User: A tryptophan in a loop stands out at this site on RsbS, a negative regulator of sigma-B from Labilithrix luteola. The binder is a nanobody, and numbering is sequential along each chain.

Target: MDKNAVRKIGQMLLVVVPPDLTDSDIIELRREAVKSARKYASTWVLLDFSEVQICDSYFGRFIHSMSQMAQLVGAEAIVCGLSDAVVETLVDMGLWLEGVRVTLDVDSALALTTKAKK

Starting nanobody: EVQLVESGGGLVQAGGSLRLSCAASGFISSILATTWYRQAPGKEREWVAAIYKGGRTKYADSVKGRFTISRDNSKNTVYLQMNSLKPEDTAVYYCNVLAVDREMYGRNYWGQGTQVTVSS

Co-folded model of the target and the binder:
């Protein structure tokens, strides 16, 4: 796992999802995200899928796991950068994004967090 | 509020054709996929066909070559053209829309269904 995968941007924690996500990567990435979100008091966790070309059931479960984690630390997850192919795969597997915010890219997520600030 | 309304069902003889429509009303930020399902009495709901945001389509093996899914973005409507209908196609047909709502949340919408009956 890239040690720069989790970065702070204001009140947002950016999580760059690696293209080849393994079970161990999921565990480590989630642990680092929790640690960082608490450290920075982040109110948003952005999952950036722009580098993901192919997905499987691990990615769908990862999205929901990260959304649950964000909720537990007082933050909200946002998913961005999903390609059409990844969306099709998630739909086909029944692993869709019910109740998770979805934006086109990082810039759109930043705009959303500014507008939706509570 | 978003509403989906299916139409176009009815009674048709085997070998005939029907065109189902799934019309969405209300505000949807974007549609990621529209899927048709069907459910015959006493059976589980069965996936039939899907059309995705990019225009790609997929079909269940049981309907390939006979059914065609298409989309008219100007009318916010998805169609299922069903040709060479068989008695086995008799079911209530439901549309499902996976979308992103006004607040950018992923949402899963269902219609109420339209009955298709194919007589032998």
């Amino acid at each position: 796992m890239d040690k720069n995968a989790v970065r702070k941007i204001g009140q947002m924690l950016l999580v760059v999802v690696p293209p080849d996500l393994t079970d161990s990567d999921i565990i480590e990435l989630r642990r680092e995200a929790v640690k960082s979100a608490r450290k920075y008091a982040s109110t948003w966790v952005l999952l950036d899928f722009s580098e993901v070309q192919i997905c499987d059931s691990y990615f769908g479960r990862f999205i929901h796991s990260m959304s649950q984690m964000a909720q537990l630390v007082g933050a909200e997850a946002i998913v961005c950068g999903l390609s059409d192919a990844v969306v099709e795969t998630l739909v086909d597997m029944g692993l869709w994004l019910e109740g998770v915010r979805v934006t086109l890219d990082v810039d759109s997520a930043l705009a959303l967090t500014t507008k939706a600030k509570k | 509020e978003v509403q989906l309304v299916e139409s176009g069902g009815g009674l048709v003889q085997a070998g005939g054709s029907l065109r189902l429509s799934c019309a969405a009303s209300g505000f949807i930020s974007s549609i990621l996929a529209t899927t048709w399902y069907r459910q015959a009495p006493g059976k589980e709901r069965e996936w039939v066909a899907a059309i995705y945001k990019g225009g790609r389509t997929k079909y269940a093996d049981s309907v390939k070559g006979r059914f065609t899914i298409s989309r008219d973005n100007s009318k916010n409507t998805v169609y299922l053209q069903m040709n060479s209908l068989k008695p086995e196609d008799t079911a209530v047909y439901y549309c499902n829309v996976l979308a992103v709502d006004r607040e950018m949340y992923g949402r899963n919408y269902w219609g109420q269904g339209t009955q298709v009956t194919v007589s032998s």

How do they meet?

Model: All structures and outcomes here are computed, and none has been checked by experiment. The nanobody's CDR3 follows the target loop from that tryptophan, Trp96, to Val102, pairing backbone with backbone. CDR2 faces a target helix carrying Glu88, Val91 and Asp92. Each design is compared with the template, the best sequence so far.

User: What does p.Tyr52Thr + p.Tyr105Phe do, in CDR2 and CDR3?

Model: Predicted affinity holds steady, and the template stays. Thr52 gives up target Val91 and Asp92 but hydrogen-bonds to Asp84, which may compensate. Phe105 keeps its packing on the target loop while losing the hydrogen bonds to Glu76 and Arg101.

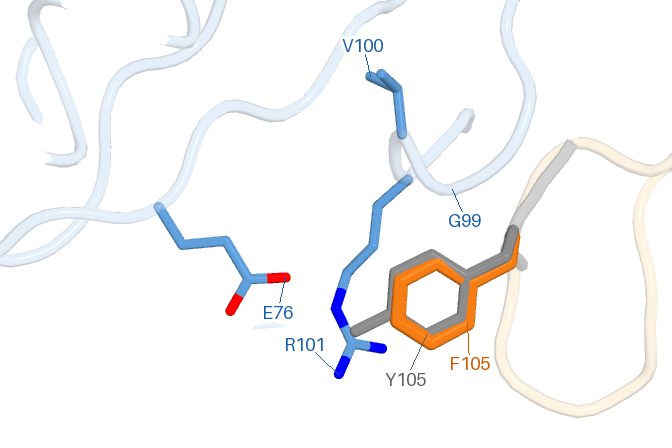
p.Tyr105Phe near target Glu76 and Arg101, with the old side chain gray, the new one orange and target residues blue. Here and below, any dashes link polar atoms that lie close in one sampled model; the text goes by what most predictions agree on, which may be fewer bonds.

User: And p.Leu32Tyr + p.Val100Leu, in CDR1 and CDR3?

Model: The pair is predicted to strengthen binding and becomes the template. Leu32 only grazed target Val87, whereas Tyr32 lies against Val87 and Trp96. Leu100 retains contact with target Val102. Fuller hydrophobic packing is plausible, though neither substitution is isolated.

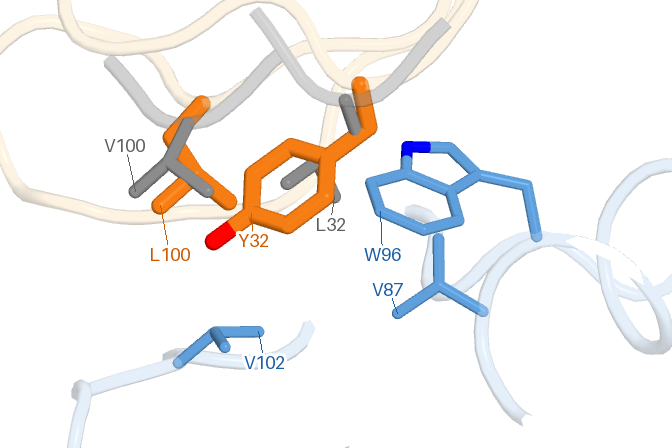
p.Leu32Tyr + p.Val100Leu with target Val87, Trp96 and Val102.

User: What about p.Tyr52Val + p.Tyr105Thr?

Model: Predicted affinity falls sharply. The tyrosines covered the target's helix and loop, and with small branched residues replacing them, no reliable binding arrangement emerges to explain further.

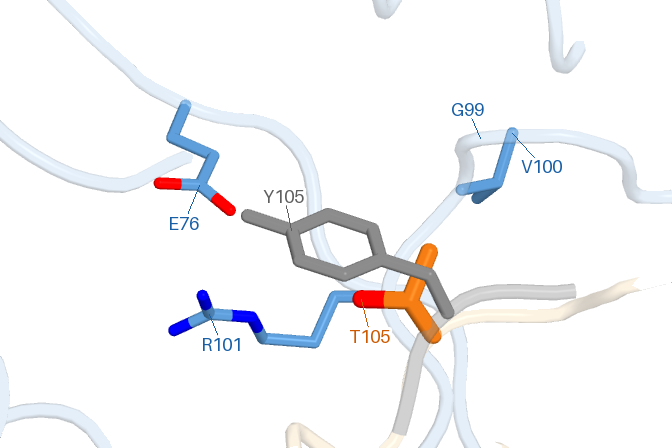
p.Tyr105Thr with target Glu76, Gly99, Val100 and Arg101.

User: How does p.Tyr105Ile fare?

Model: It is expected to hurt. Ile105 touches target Leu112, abandoning Glu76 and the stretch from Gly99 to Arg101. A flat ring probably suits that surface better than a branched chain.

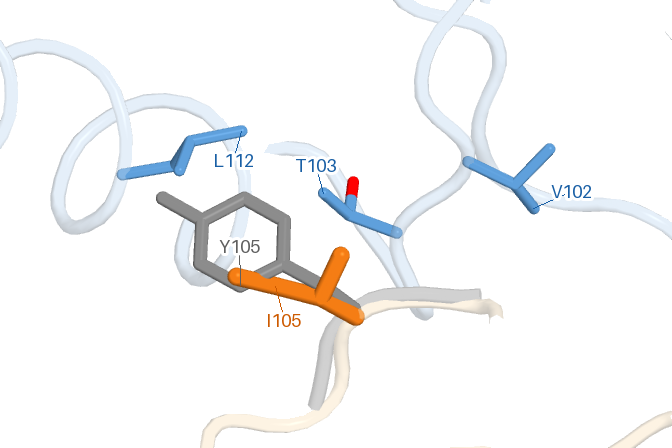
p.Tyr105Ile near target Val102 and Leu112, with the old binder overlaid on the new pose.

User: What happens with p.Leu98Lys + p.Gly106Ala, both in CDR3?

Model: This is computed to be favorable and becomes the template. Lys98 rests on target Val91 and Trp96 as leucine did, presumably through its hydrocarbon stem. Ala106 preserves the backbone bonds to target Gly99 and Val100 and adds packing on Trp96 and Leu97. Its methyl may fill a gap, but the credit cannot be separated.

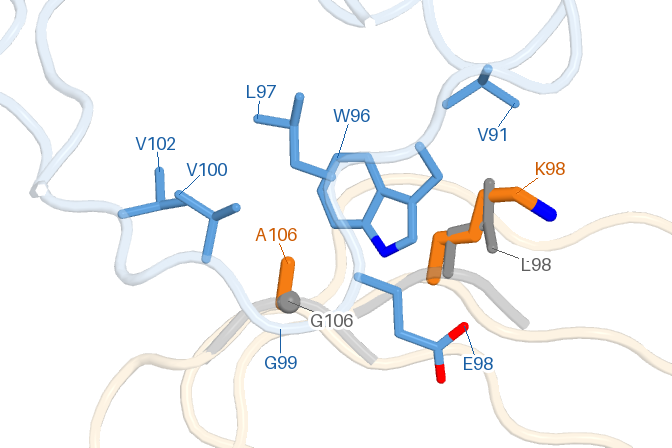
p.Leu98Lys + p.Gly106Ala with target Val91, Trp96 and Leu97.

User: And p.Glu103Asp, also in CDR3?

Model: It is computed to be neutral, so the template stands. Either residue hydrogen-bonds to target Arg101 through its backbone, which may explain why shortening the side chain matters little.

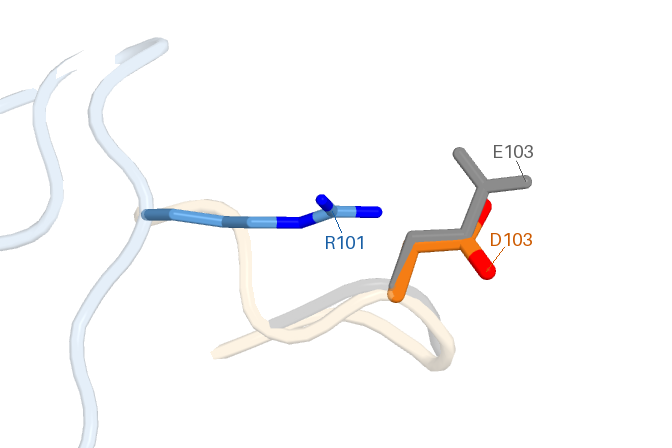
p.Glu103Asp beside target Arg101.

User: What comes of p.Tyr52Ala + p.Leu100Tyr?

Model: Together they are predicted to weaken binding. Tyr100 adds contact with target Trp96, but Ala52 keeps only Glu88, losing Val91 and Asp92. The nanobody's Ala33 also leaves Val91, suggesting a looser fit on the helix.

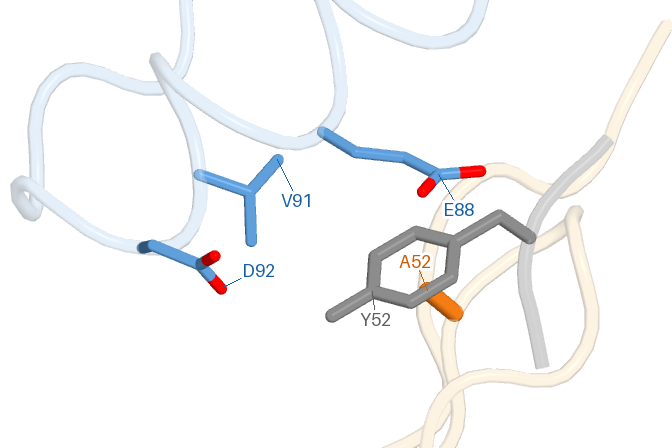
p.Tyr52Ala with target Glu88, Val91 and Asp92.

User: What about p.Tyr52Phe?

Model: It is computed to be strongly unfavorable. The ring still meets target Glu88 and Val91, but the hydrogen bond to Asp92 goes, as does Ala33's contact with Val91. The hydroxyl appears important for seating this ring, although the earlier threonine design managed without that bond.

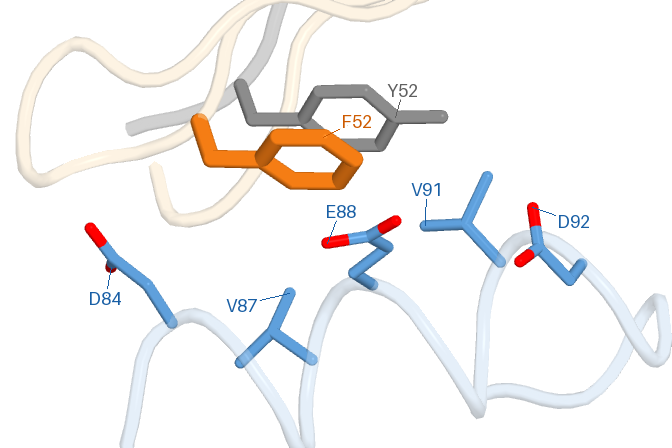
p.Tyr52Phe with target Glu88, Val91 and Asp92.

User: And p.Tyr52Ser + p.Gly54Ile, within CDR2?

Model: Predicted affinity falls. Ser52 hydrogen-bonds to target Glu88, and Ile54 settles against Asp84 and Glu88. These gains apparently do not replace tyrosine's reach to Val91 and Asp92.

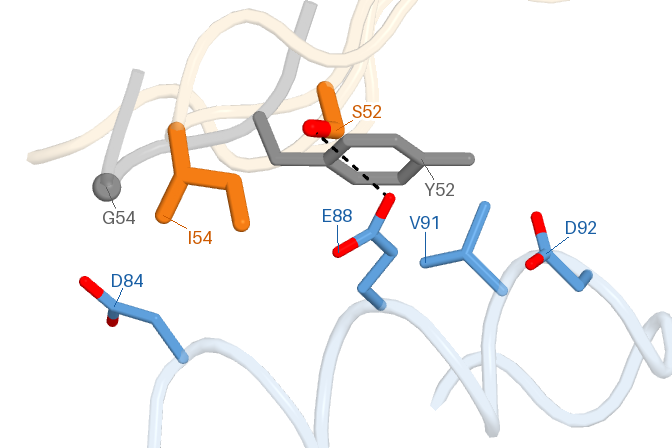
p.Tyr52Ser + p.Gly54Ile with target Asp84, Glu88, Val91 and Asp92.

User: How about p.Gly54His + p.Asn108Lys, the latter in CDR3?

Model: No clear change is predicted, and the template is kept. His54 gains a hydrogen bond to target Asp84, while Lys108 touches Trp96 and forms a salt bridge with Glu98. Such polar contacts may only repay the cost of displacing water.

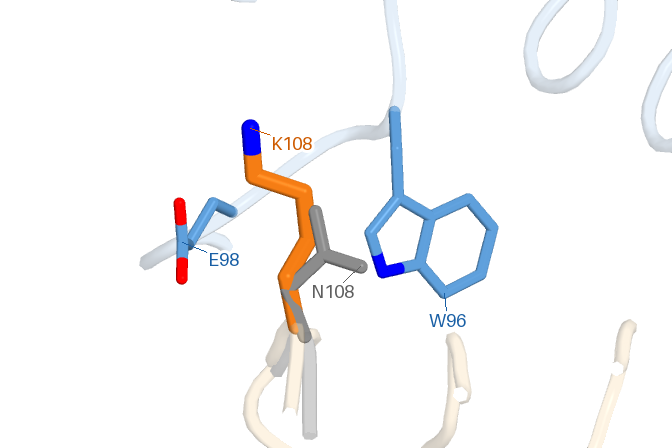
p.Asn108Lys with target Trp96 and Glu98.

User: What does the reversion p.Tyr32Leu do?

Model: Predicted affinity stays level, and Tyr32 is retained. Leucine now reaches target Val87 and Trp96 too, so this template seems not to need a ring there.

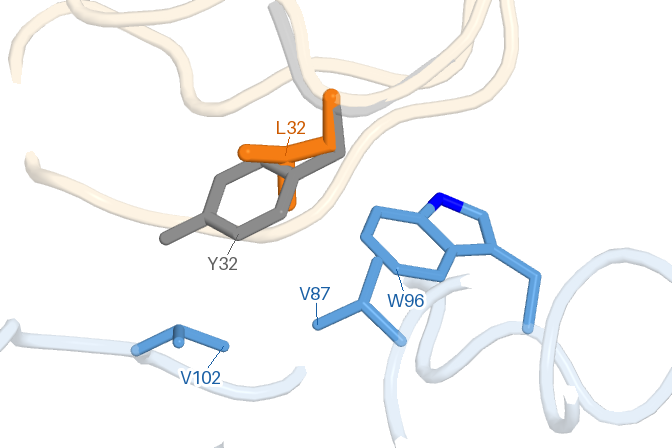
p.Tyr32Leu with target Val87 and Trp96.

User: And p.Tyr32Trp + p.Ala33Trp, in CDR1?

Model: They are expected to hurt badly. Trp32 extends to target Val102, and Trp33 keeps alanine's contact with Val91. However, the nanobody's Tyr52 loses Val91 and its Arg56 stops packing on Glu88, so the combined bulk may displace CDR2.

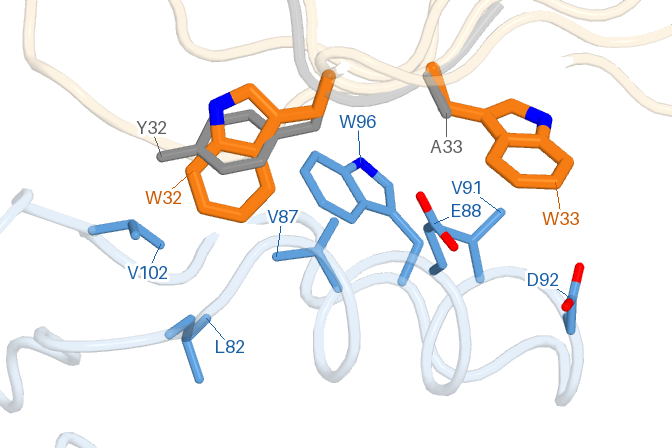
p.Tyr32Trp + p.Ala33Trp with target Val87, Val91, Trp96 and Val102.

User: What about p.Lys53Asn + p.Ala106Lys, in CDR2 and CDR3?

Model: The combination is computed to be unfavorable. Position 53 hardly meets target Asp84 either way. Lys106 keeps the backbone pairing and adds packing on target Val100 and Val102, but a charge among hydrophobic residues may be costly.

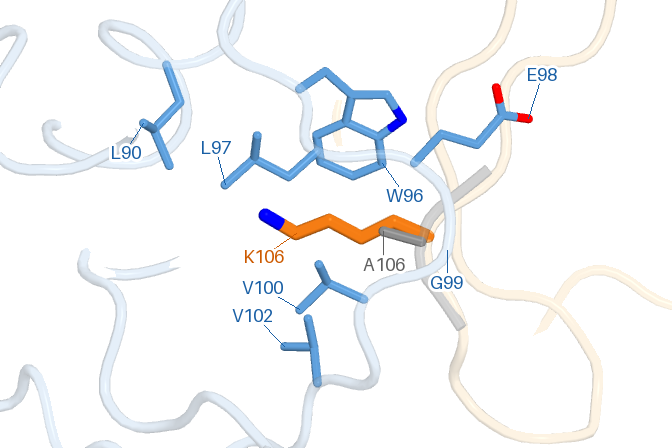
p.Ala106Lys with target Trp96, Leu97, Val100 and Val102.

User: How does p.Asn108Thr fare?

Model: Predicted affinity rises, making this the template. Thr108 keeps the backbone hydrogen bond to target Glu98 and also bonds to it through the side chain. The short hydroxyl-bearing residue seems well placed for this partner.

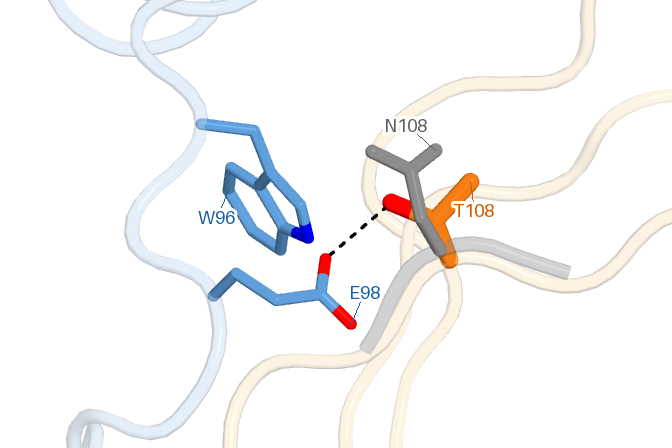
p.Asn108Thr with target Trp96 and Glu98.

User: And p.Tyr52Asn + p.Tyr105Asp?

Model: These are predicted to weaken binding greatly. Asn52 hydrogen-bonds to target Glu88 and Asp105 forms a salt bridge with Arg101, but the tyrosines' packing and their bonds to Asp92 and Glu76 vanish. Small polar groups seem poor replacements for that coverage.

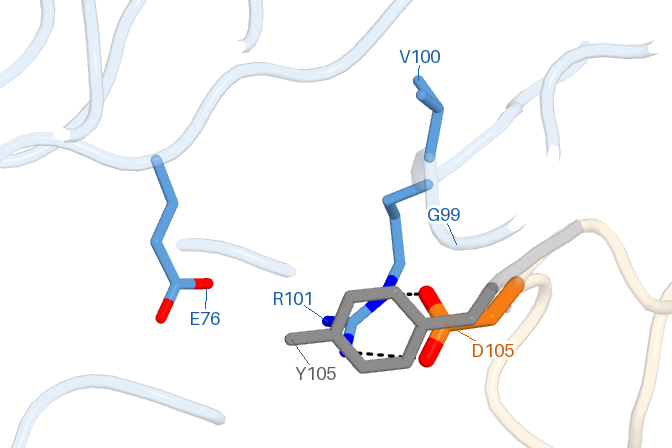
p.Tyr105Asp with target Glu76, Gly99, Val100 and Arg101.

User: What happens with p.Tyr52Lys + p.Ala106Arg?

Model: Predicted affinity drops steeply. Lys52 forms a salt bridge with target Asp92 but leaves Val91. Arg106 reaches target Val102 and bonds to the backbone of Trp96, yet places a charge in hydrophobic surroundings. Either could be responsible.

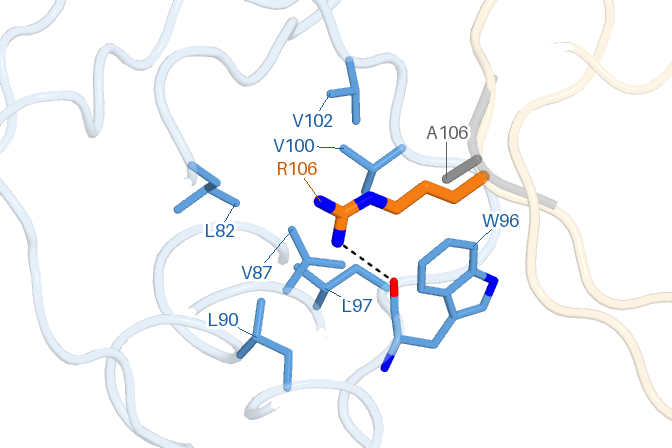
p.Ala106Arg with target Trp96, Leu97 and Val102.

User: And p.Tyr32Leu + p.Met104Pro, in CDR1 and CDR3?

Model: The pair is expected to make little difference and is not adopted. Leu32 again covers target Val87 and Trp96. Pro104 adds packing on Arg101 and Leu112 and keeps the backbone bond to Val102, presumably through its carbonyl, since proline has no amide hydrogen.

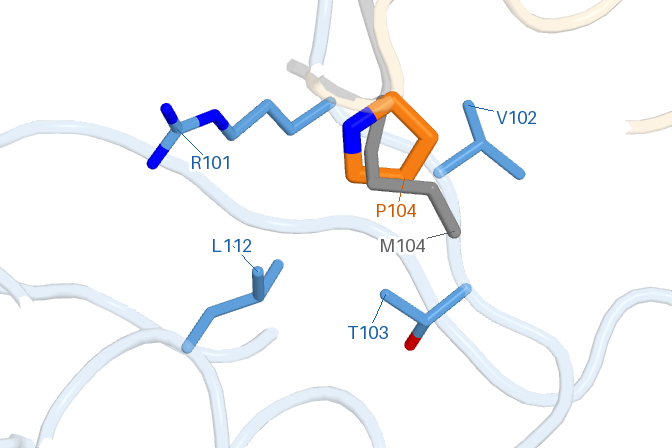
p.Met104Pro with target Arg101, Val102 and Leu112.

User: What about p.Tyr52Arg + p.Leu100Met?

Model: This is expected to hurt. Met100 adds contact with target Trp96, and Arg52 forms a salt bridge with Asp92, but Arg52 and Ala33 both lose Val91. Matching the charge apparently does not make up for that packing.

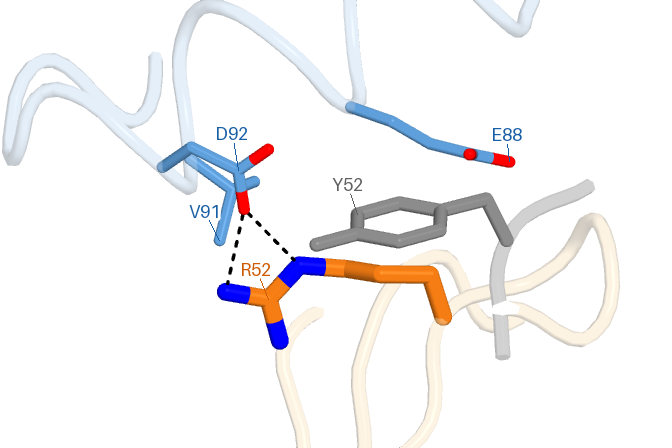
p.Tyr52Arg with target Glu88, Val91 and Asp92.

User: Which design comes out best?

Model: The one carrying p.Leu32Tyr + p.Leu98Lys + p.Val100Leu + p.Gly106Ala + p.Asn108Thr. It is predicted to bind far better than the start, with a confidently modelled interface.

Final nanobody: EVQLVESGGGLVQAGGSLRLSCAASGFISSIYATTWYRQAPGKEREWVAAIYKGGRTKYADSVKGRFTISRDNSKNTVYLQMNSLKPEDTAVYYCNVKALDREMYARTYWGQGTQVTVSS

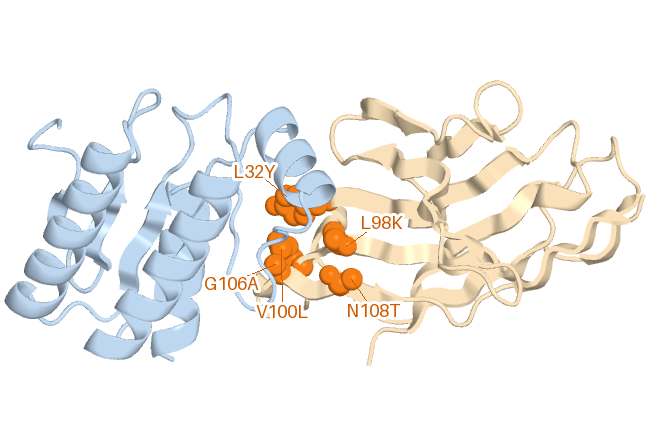
The final complex, with the target pale blue, the binder pale orange and side chains differing from the start as orange spheres.

User: What does this target want from a binder?

Model: On the target's helix, the predictions favor Tyr52, whose ring covers Glu88 and Val91 while its hydroxyl reaches Asp92. The nanobody's Arg56 and Lys58 supply salt bridges to those acids, though neither is varied here.

Along the target's loop, they favor CDR3 backbone pairing, an aromatic ring at 105, a small alanine at 106 and threonine at 108 facing Glu98. Around target Trp96 and Val102, they favor hydrocarbon packing from tyrosine or leucine at 32, the stem of Lys98 and leucine at 100. Positions 103 and 104, which bond through their backbones, tolerate the changes tried.

The predictions argue against phenylalanine at 52 and nonaromatic residues at 105. From paired substitutions, they also caution against charged residues at 52, long positive side chains at 106 and tryptophans at both 32 and 33.